The target is a nucleotidyltransferase domain-containing protein from Aeromonas.

Target sequence: MHDNTIKIISCRLFGSLARGDNDKYSDMDVLIVIDIESSQHEKIKKLARKMGVSHDADISIYTRRRIFDMFNTGHLFAWHIYLESVPYFKGHEDPWFNCLERPRAYLEAKADTDQFLNILEDSLHALISGSNHIFEAGIAHMALRNIGMIQSYVHSKTPNFSRYSIMHLPSTIAPPISNESYELLLNCRRASKRGSSTLLPNKDTILDILLPLRDWIKKMRVNNEIQN

Starting nanobody, numbered sequentially along the chain: QVQLQESGGGLVQAGGSLRLSCAASGRTFSVFEMGWFRQAPGKEREFVAAVSWSGGITYYADSVKGRFTISRDNAKNTVFLQMNSLKPEDTAVYYCAGNANFFGRGYDGEYDYWGKGTQVTVSS

A model of the two together, with the target as the first chain:
Amino acid sequence: MHDNTIKIISCRLFGSLARGDNDKYSDMDVLIVIDIESSQHEKIKKLARKMGVSHDADISIYTRRRIFDMFNTGHLFAWHIYLESVPYFKGHEDPWFNCLERPRAYLEAKADTDQFLNILEDSLHALISGSNHIFEAGIAHMALRNIGMIQSYVHSKTPNFSRYSIMHLPSTIAPPISNESYELLLNCRRASKRGSSTLLPNKDTILDILLPLRDWIKKMRVNNEIQN
Amino acid sequence: QVQLQESGGGLVQAGGSLRLSCAASGRTFSVFEMGWFRQAPGKEREFVAAVSWSGGITYYADSVKGRFTISRDNAKNTVFLQMNSLKPEDTAVYYCAGNANFFGRGYDGEYDYWGKGTQVTVSS
Repeated sequence: MHDNTIKIISCRLFGSLARGDNDKYSDMDVLIVIDIESSQHEKIKKLARKMGVSHDADISIYTRRRIFDMFNTGHLFAWHIYLESVPYFKGHEDPWFNCLERPRAYLEAKADTDQFLNILEDSLHALISGSNHIFEAGIAHMALRNIGMIQSYVHSKTPNFSRYSIMHLPSTIAPPISNESYELLLNCRRASKRGSSTLLPNKDTILDILLPLRDWIKKMRVNNEIQN
Repeated sequence: QVQLQESGGGLVQAGGSLRLSCAASGRTFSVFEMGWFRQAPGKEREFVAAVSWSGGITYYADSVKGRFTISRDNAKNTVFLQMNSLKPEDTAVYYCAGNANFFGRGYDGEYDYWGKGTQVTVSS
């Protein structure tokens, strides 16, 4: 097949900009839905930018088949875009997306929480063994954020996709981390992705934040096993 | 940081079976979805099958449904593709792939980690 015409069937804004809780450091999250699978993702991004999508956008590309599958399996990304996404282009209707029904129930919370606990524990091990502390703190932030989003669904059946969802969990399951310490981890995540010039914490500061999480991880595994 | 290595390819008669394996090494806990793709000469690489971290959710291309089964063994960090009732059109290089993207941030719909591939040849 020498002709590979790609059709964009949906373009949506999601994340903090769609929610209205963005700050000056927030990424612009854009979903592009295409009609057929293609490995030519840079061409698809260029096409989206020609249509008027910001050059600053973090573009997520999915086929309609993949989106439909995620809705039918209750994937949290389906919940994310169902609950908060809006059409990127003002005045344009999105009839394909508007016909999607509510995602199925998210049933993988136990397994996914356990996986993010594994990631957090692995990051702690890597840090102690001499790995780059900025990178490992960033991984720890990503794991904590995802646990927060998953557990918000478990406790309320309406997931909270804010990066602060973990800080708002019930006190019985919330991690022993201050808002200030959580922000330091977030800054490390940003630096790992972009090479920020922001003043970054030293290794001992990161160890002081993350080592108390060892006991919290054990508690969370127990709580996770008894949750239903 | 994740390395993927396929095995189990080879030559097989039409109607026969093969079992492909993909061993993951490195920071394998960061890989949530694992999948198989294939590429025949002169064609684009195409999706074959995928499985969630838990093993509880599977996806298949229409061309392989009912003939292929994907599974994973997280204790061994291994993903399998059982290929039954093989046809000459299944001839391709099969690639194992892993996706670390849980929530669709950044570039999504493309797998982050890829193996080097294993040749499957189905003769008439």

All structures and effects on binding here are computed rather than measured, and reflect how a structure prediction model judges the interface.

## Step 1: Two CDR1 positions

What happens when R27G and F29Y are made together? The binder's Arg27 forms salt bridges with the target's Asp122 and Glu136, while Phe29 rests against Asn118 and hydrogen-bonds to Gln115 through its backbone.

The result is a large predicted loss, with no reliable placement of the binder. Glycine cannot form salt bridges, which may be the cause, but the added tyrosine hydroxyl could also contribute.

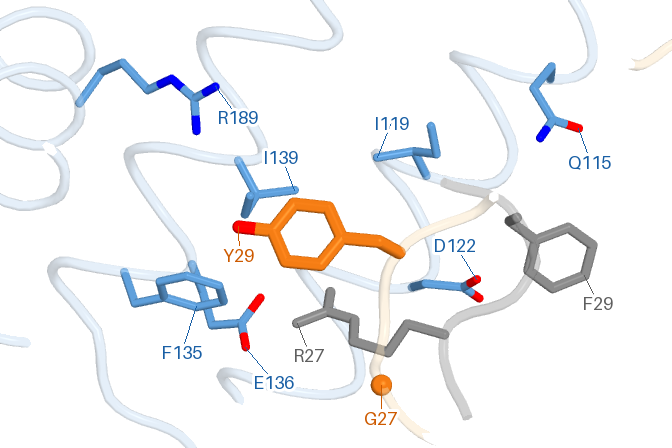
R27G and F29Y near target Gln115, Asp122 and Glu136, with old side chains gray, new ones orange and target residues blue. Dashes in these pictures mark polar contacts in a single prediction; a bond that most other predictions lack is treated as absent in the text.

## Step 2: Positions 27 and 59

How does the starting design respond to R27K with Y59Q? Besides altering Arg27, this replaces CDR2's Tyr59, which lies against the target's helical Asp69 and Thr73 and hydrogen-bonds to the latter.

Again the predicted loss is large and the pose uncertain. Glutamine can hydrogen-bond but lacks a broad ring for packing, though either substitution might be responsible.

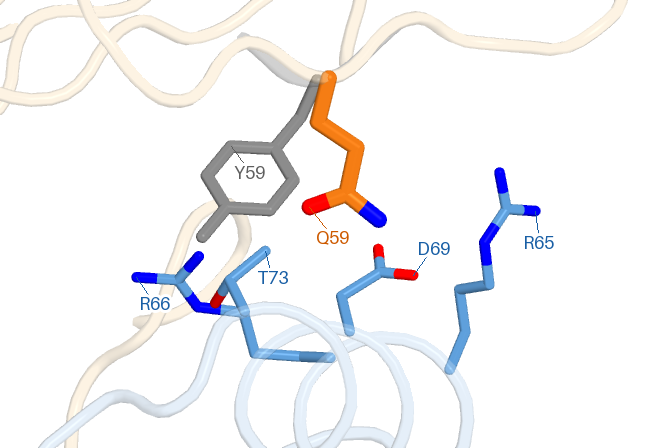
Y59Q, laid onto the earlier pose, near target Asp69 and Thr73.

## Step 3: Lysine at 27

What does R27K do alone, keeping a positive charge opposite the target's Asp122 and Glu136?

It suffices for a large predicted loss, leaving no dependable pose, so step 2 says little about Tyr59. Charge alone seems insufficient: arginine's flat guanidinium group reaches farther and can engage two carboxylates more readily than lysine's amine.

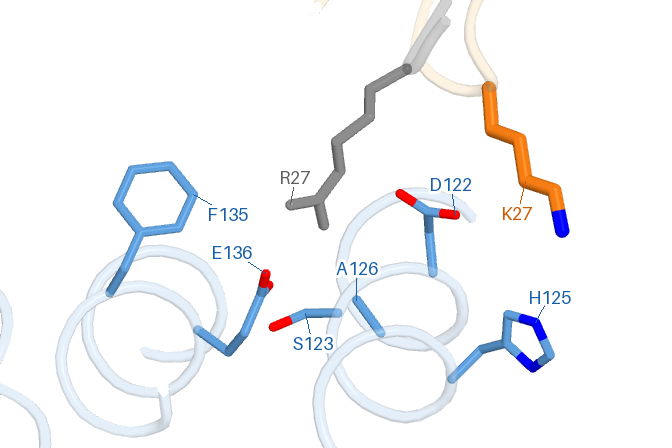
R27K, laid onto the earlier pose, near target Asp122 and Glu136.

## Step 4: Arginine at 57

In CDR2, Ile57 packs against the target's Thr73 and the loop residue Glu108. What follows from I57R?

A large predicted loss follows, and the binder finds no convincing position. Although arginine could in principle pair with that glutamate, the site may prefer isoleucine's compact, nonpolar shape.

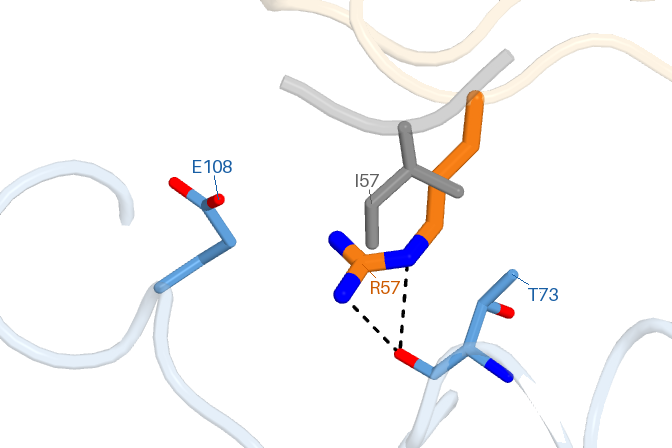
I57R near target Thr73 and Glu108.

## Step 5: Serine at 27

How does R27S fare, putting a small polar residue where arginine meets the target's Asp122 and Glu136?

This too brings a large predicted loss without a trustworthy pose. Every replacement tried here goes the same way, suggesting that this acidic patch needs arginine's combination of reach, shape and charge.

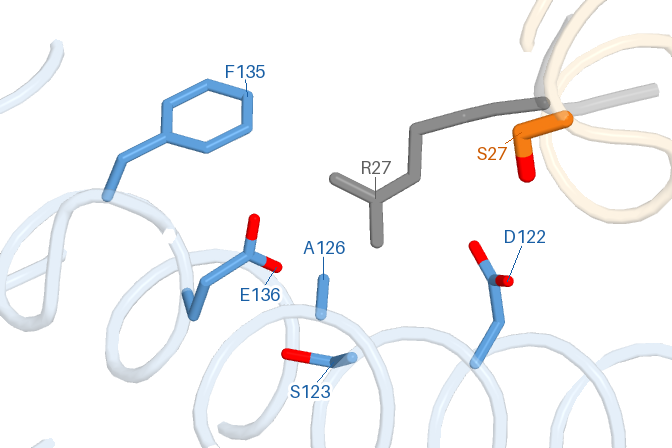
R27S, laid onto the earlier pose, near target Asp122 and Glu136.

## Step 6: Methionine at 53

CDR2's Trp53 leans on the target's helical Ala111 and Gln115. What does W53M change?

It gives a predicted gain and becomes the current lead. Met53 packs against the target's Asp112, Gln115 and Phe116, perhaps because a flexible chain fits this helix better than a rigid double ring. The binder's Val31 picks up Gln115 and Phe116, and its Glu110 pairs with Arg66. Meanwhile Phe29 loses its contacts and Arg27 gives up Asp122, so that particular salt bridge appears dispensable.

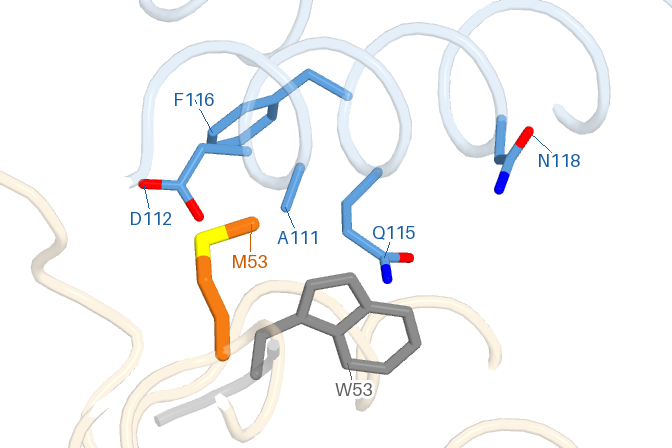
W53M near target Ala111, Asp112, Gln115 and Phe116.

## Step 7: Positions 57, 103 and 110

What comes of combining I57S, F103L and E110D? Ile57 still touches the target's Thr73 and Glu108. In CDR3, Phe103 nestles among the target's Leu76, Asn146, Met149 and Phe161, while Glu110 pairs with Arg66 and packs on Tyr62, close to the like-charged Glu37.

The combination shows a large predicted loss. Ser57 hydrogen-bonds to the target's Glu108 but leaves Thr73, Leu103 trades Met149 and Phe161 for Phe116 and Ile150, and the shorter Asp110 holds no steady contact. Lost packing and the missing salt bridge are both plausible causes.

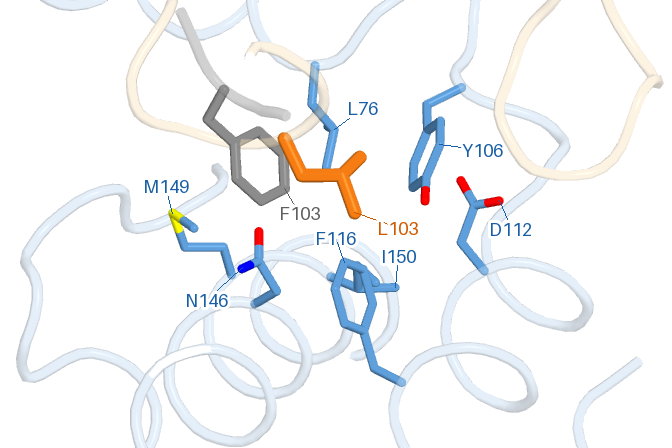
F103L near target Leu76, Phe116, Asn146, Met149 and Ile150.

## Step 8: Three CDR3 positions

What about F102T, G104S and D108N? In the current lead, Phe102 only grazes the target's His75 and Asn146. The backbones of the binder's Gly104 and Asp108 hydrogen-bond to the target's Ser60 and His41, respectively.

Predicted binding is essentially unchanged, and the current lead stays. Thr102 brushes Asn146, Ser104 packs on Met149, and Asn108 bonds through its backbone to the target's strand at Ser60 and Ile61. The binder's Glu110 leaves Tyr62 and Arg66 for His41. New contacts may simply offset old ones.

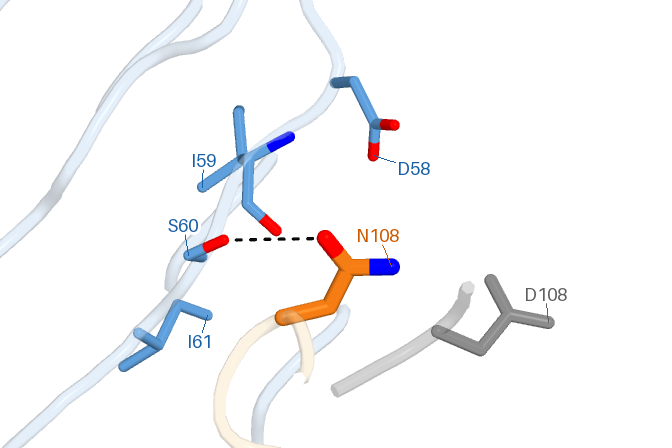
D108N near target Ser60 and Ile61, with the old binder laid onto the new pose.

## Step 9: Positions 31, 102 and 110

How do V31K, F102E and E110G affect the current lead? CDR1's Val31 packs on the target's Gln115, Phe116 and Ile119, Phe102 makes only glancing contacts, and Glu110 meets Tyr62 and Arg66.

They produce a large predicted loss, with no credible pose. Placing lysine against a largely nonpolar patch may be costly, but the new charge at 102 and the removed side chain at 110 cannot be excluded.

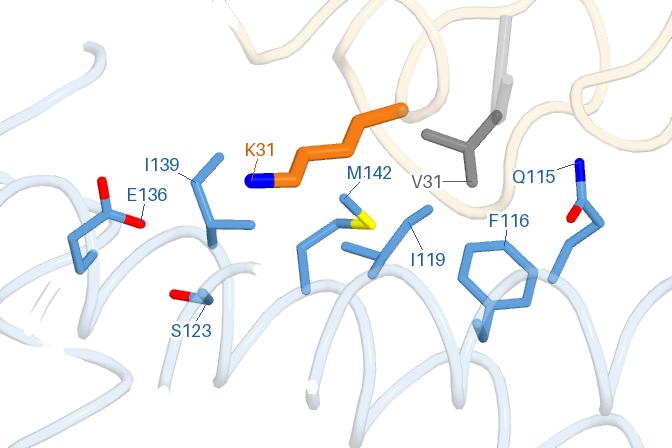
V31K near target Gln115, Phe116 and Ile119.

## Step 10: Positions 57 and 108

The binder's Ile57 rests on the target's Thr73 and Glu108, and its Asp108 backbone bonds to His41. Where do I57S and D108G take the design?

They lead to a predicted loss. Ser57 again exchanges packing for hydrogen bonds to the target's Glu108. Gly108 bonds through its backbone to Arg66, while the binder's Glu110 loses Arg66 and Tyr62. The result fits a preference for isoleucine at 57, although glycine may also loosen CDR3.

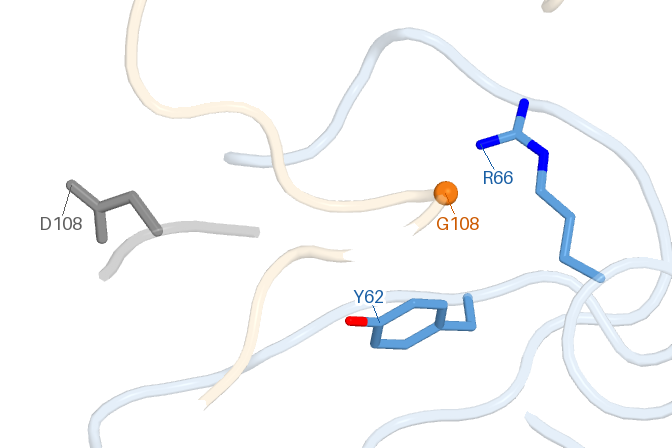
D108G near target Tyr62 and Arg66, with the old binder laid onto the new pose.

## Step 11: Positions 54, 109 and 110

What is the effect of S54R, G109L and E110I? CDR2's Ser54 hydrogen-bonds to the target's Glu108, Gly109 skims His41, and Glu110 engages Tyr62 and Arg66.

The outcome is a predicted loss. Arg54 packs on the target's Glu108 and forms a salt bridge with Asp112, but the pose shifts and the binder's Met53 loses Asp112. Leu109 finds no lasting partner, and Ile110 hardly reaches the target's Lys193. The new salt bridge apparently cannot compensate for the rearrangement.

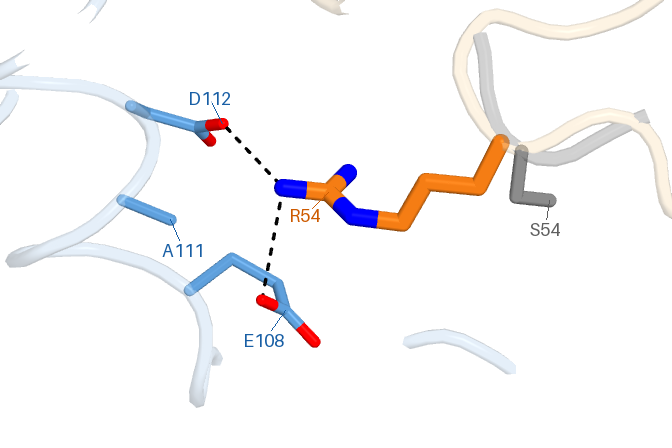
S54R near target Glu108 and Asp112, with the old binder laid onto the new pose.

## Step 12: Positions 29, 99 and 105

How do F29S, N99K and R105S play out? Phe29 now has no steady contact. In CDR3, Asn99 just brushes the target's Tyr62, and Arg105 presses against the target's like-charged Arg145.

Together they yield a predicted gain, and all three join Met53 in the current lead. Ser29 packs on the target's Ile119, Ser105 lightly touches Asp29, Asp58 and Ser60, and the binder's Phe32 gains Phe116 and Met142 as Val31 loses Gln115 and Phe116. Relief of repulsion at 105 may help, yet Lys99 introduces a like charge near the target's Arg66, and no single substitution can be credited.

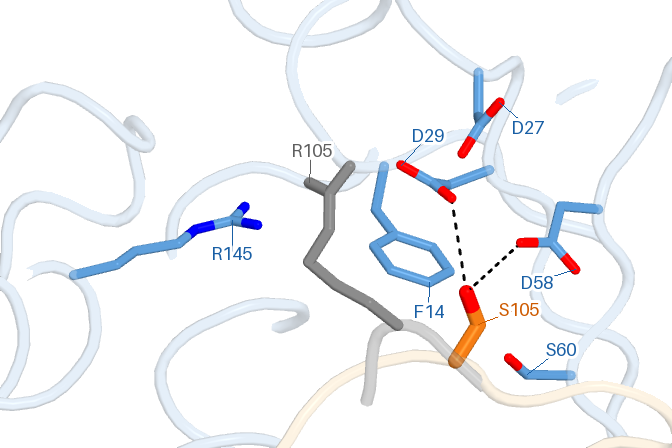
R105S near target Asp29, Asp58, Ser60 and Arg145.

## Step 13: Positions 54, 59 and 110

What happens with S54L, Y59G and E110S? Ser54 now hydrogen-bonds to the target's Asp112, Tyr59 covers Arg66, Asp69 and Thr73, and Glu110 scarcely contacts His41.

A large predicted loss results, and the pose becomes unreliable. Leucine cannot supply serine's hydrogen bond and glycine removes the whole tyrosine ring, so the CDR2 substitutions are likelier, though unproven, causes.

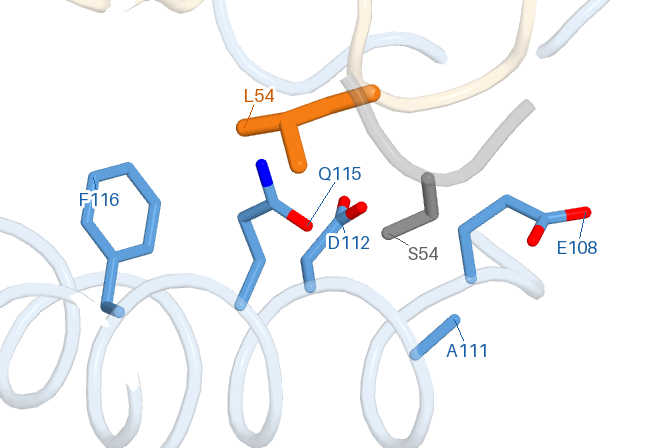
S54L near target Glu108 and Asp112.

## Step 14: Positions 30 and 103

CDR1's Ser30 barely reaches the target's Ile139, while Phe103 sits among Leu76, Phe77, Met149 and Phe161. What do S30L and F103L do?

The pair delivers a predicted gain and is kept. Leu30 packs against the target's Ile119 and Ile139, and Leu103 retains all of phenylalanine's partners. The binder's Ser54 returns to Glu108, and Tyr59 releases Arg66. Added nonpolar packing at 30 is a plausible explanation, though neither substitution is tested alone. F103L also appears in step 7, showing that a group's result need not describe each member.

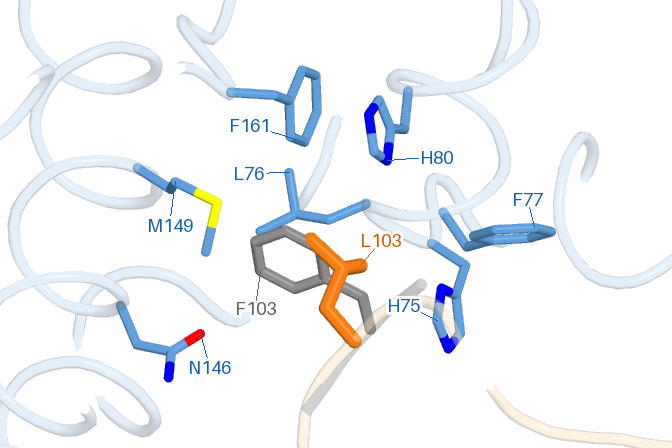
F103L near target Leu76, Phe77, Met149 and Phe161.

## What the target wants

The best design carries F29S, S30L, W53M, N99K, F103L and R105S, with a confidently modelled interface and a large predicted gain over the start.

Final sequence: QVQLQESGGGLVQAGGSLRLSCAASGRTSLVFEMGWFRQAPGKEREFVAAVSMSGGITYYADSVKGRFTISRDNAKNTVFLQMNSLKPEDTAVYYCAGKANFLGSGYDGEYDYWGKGTQVTVSS

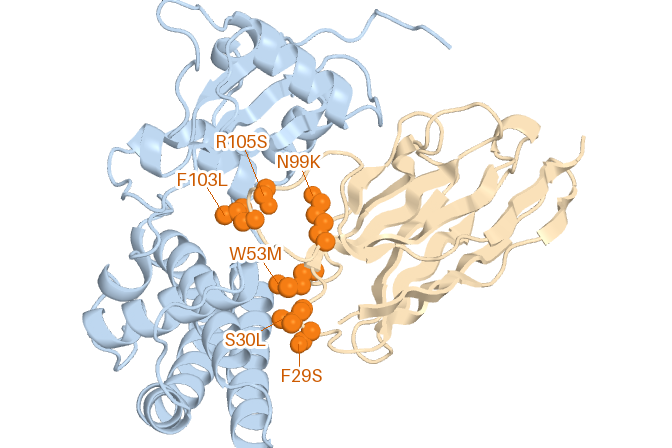
The whole final complex, with the target pale blue, the binder pale orange and side chains that differ from the start as orange spheres.

The predictions favor arginine at binder position 27 facing the target's Glu136, flexible methionine at 53 against Asp112 and Gln115, and isoleucine at 57 against Thr73 and Glu108. Single substitutions support these choices.

With less direct evidence, they favor nonpolar side chains at 30 and 32 around the target's Ile119, phenylalanine at 102 against Phe116 and Ile150, and leucine or phenylalanine at 103 beside Leu76 and Met149. Small, polar Ser54 and aromatic Tyr59 complete the CDR2 contacts, while CDR3 backbone hydrogen bonds hold the target's strand at Ser60 and Ile61.

The predictions argue most clearly against replacing Arg27, even with lysine, or putting arginine at 57. More tentatively, they discourage bulk at 54, charge at 31, stripping the ring from 59 and placing a positive side chain beside the target's Arg145.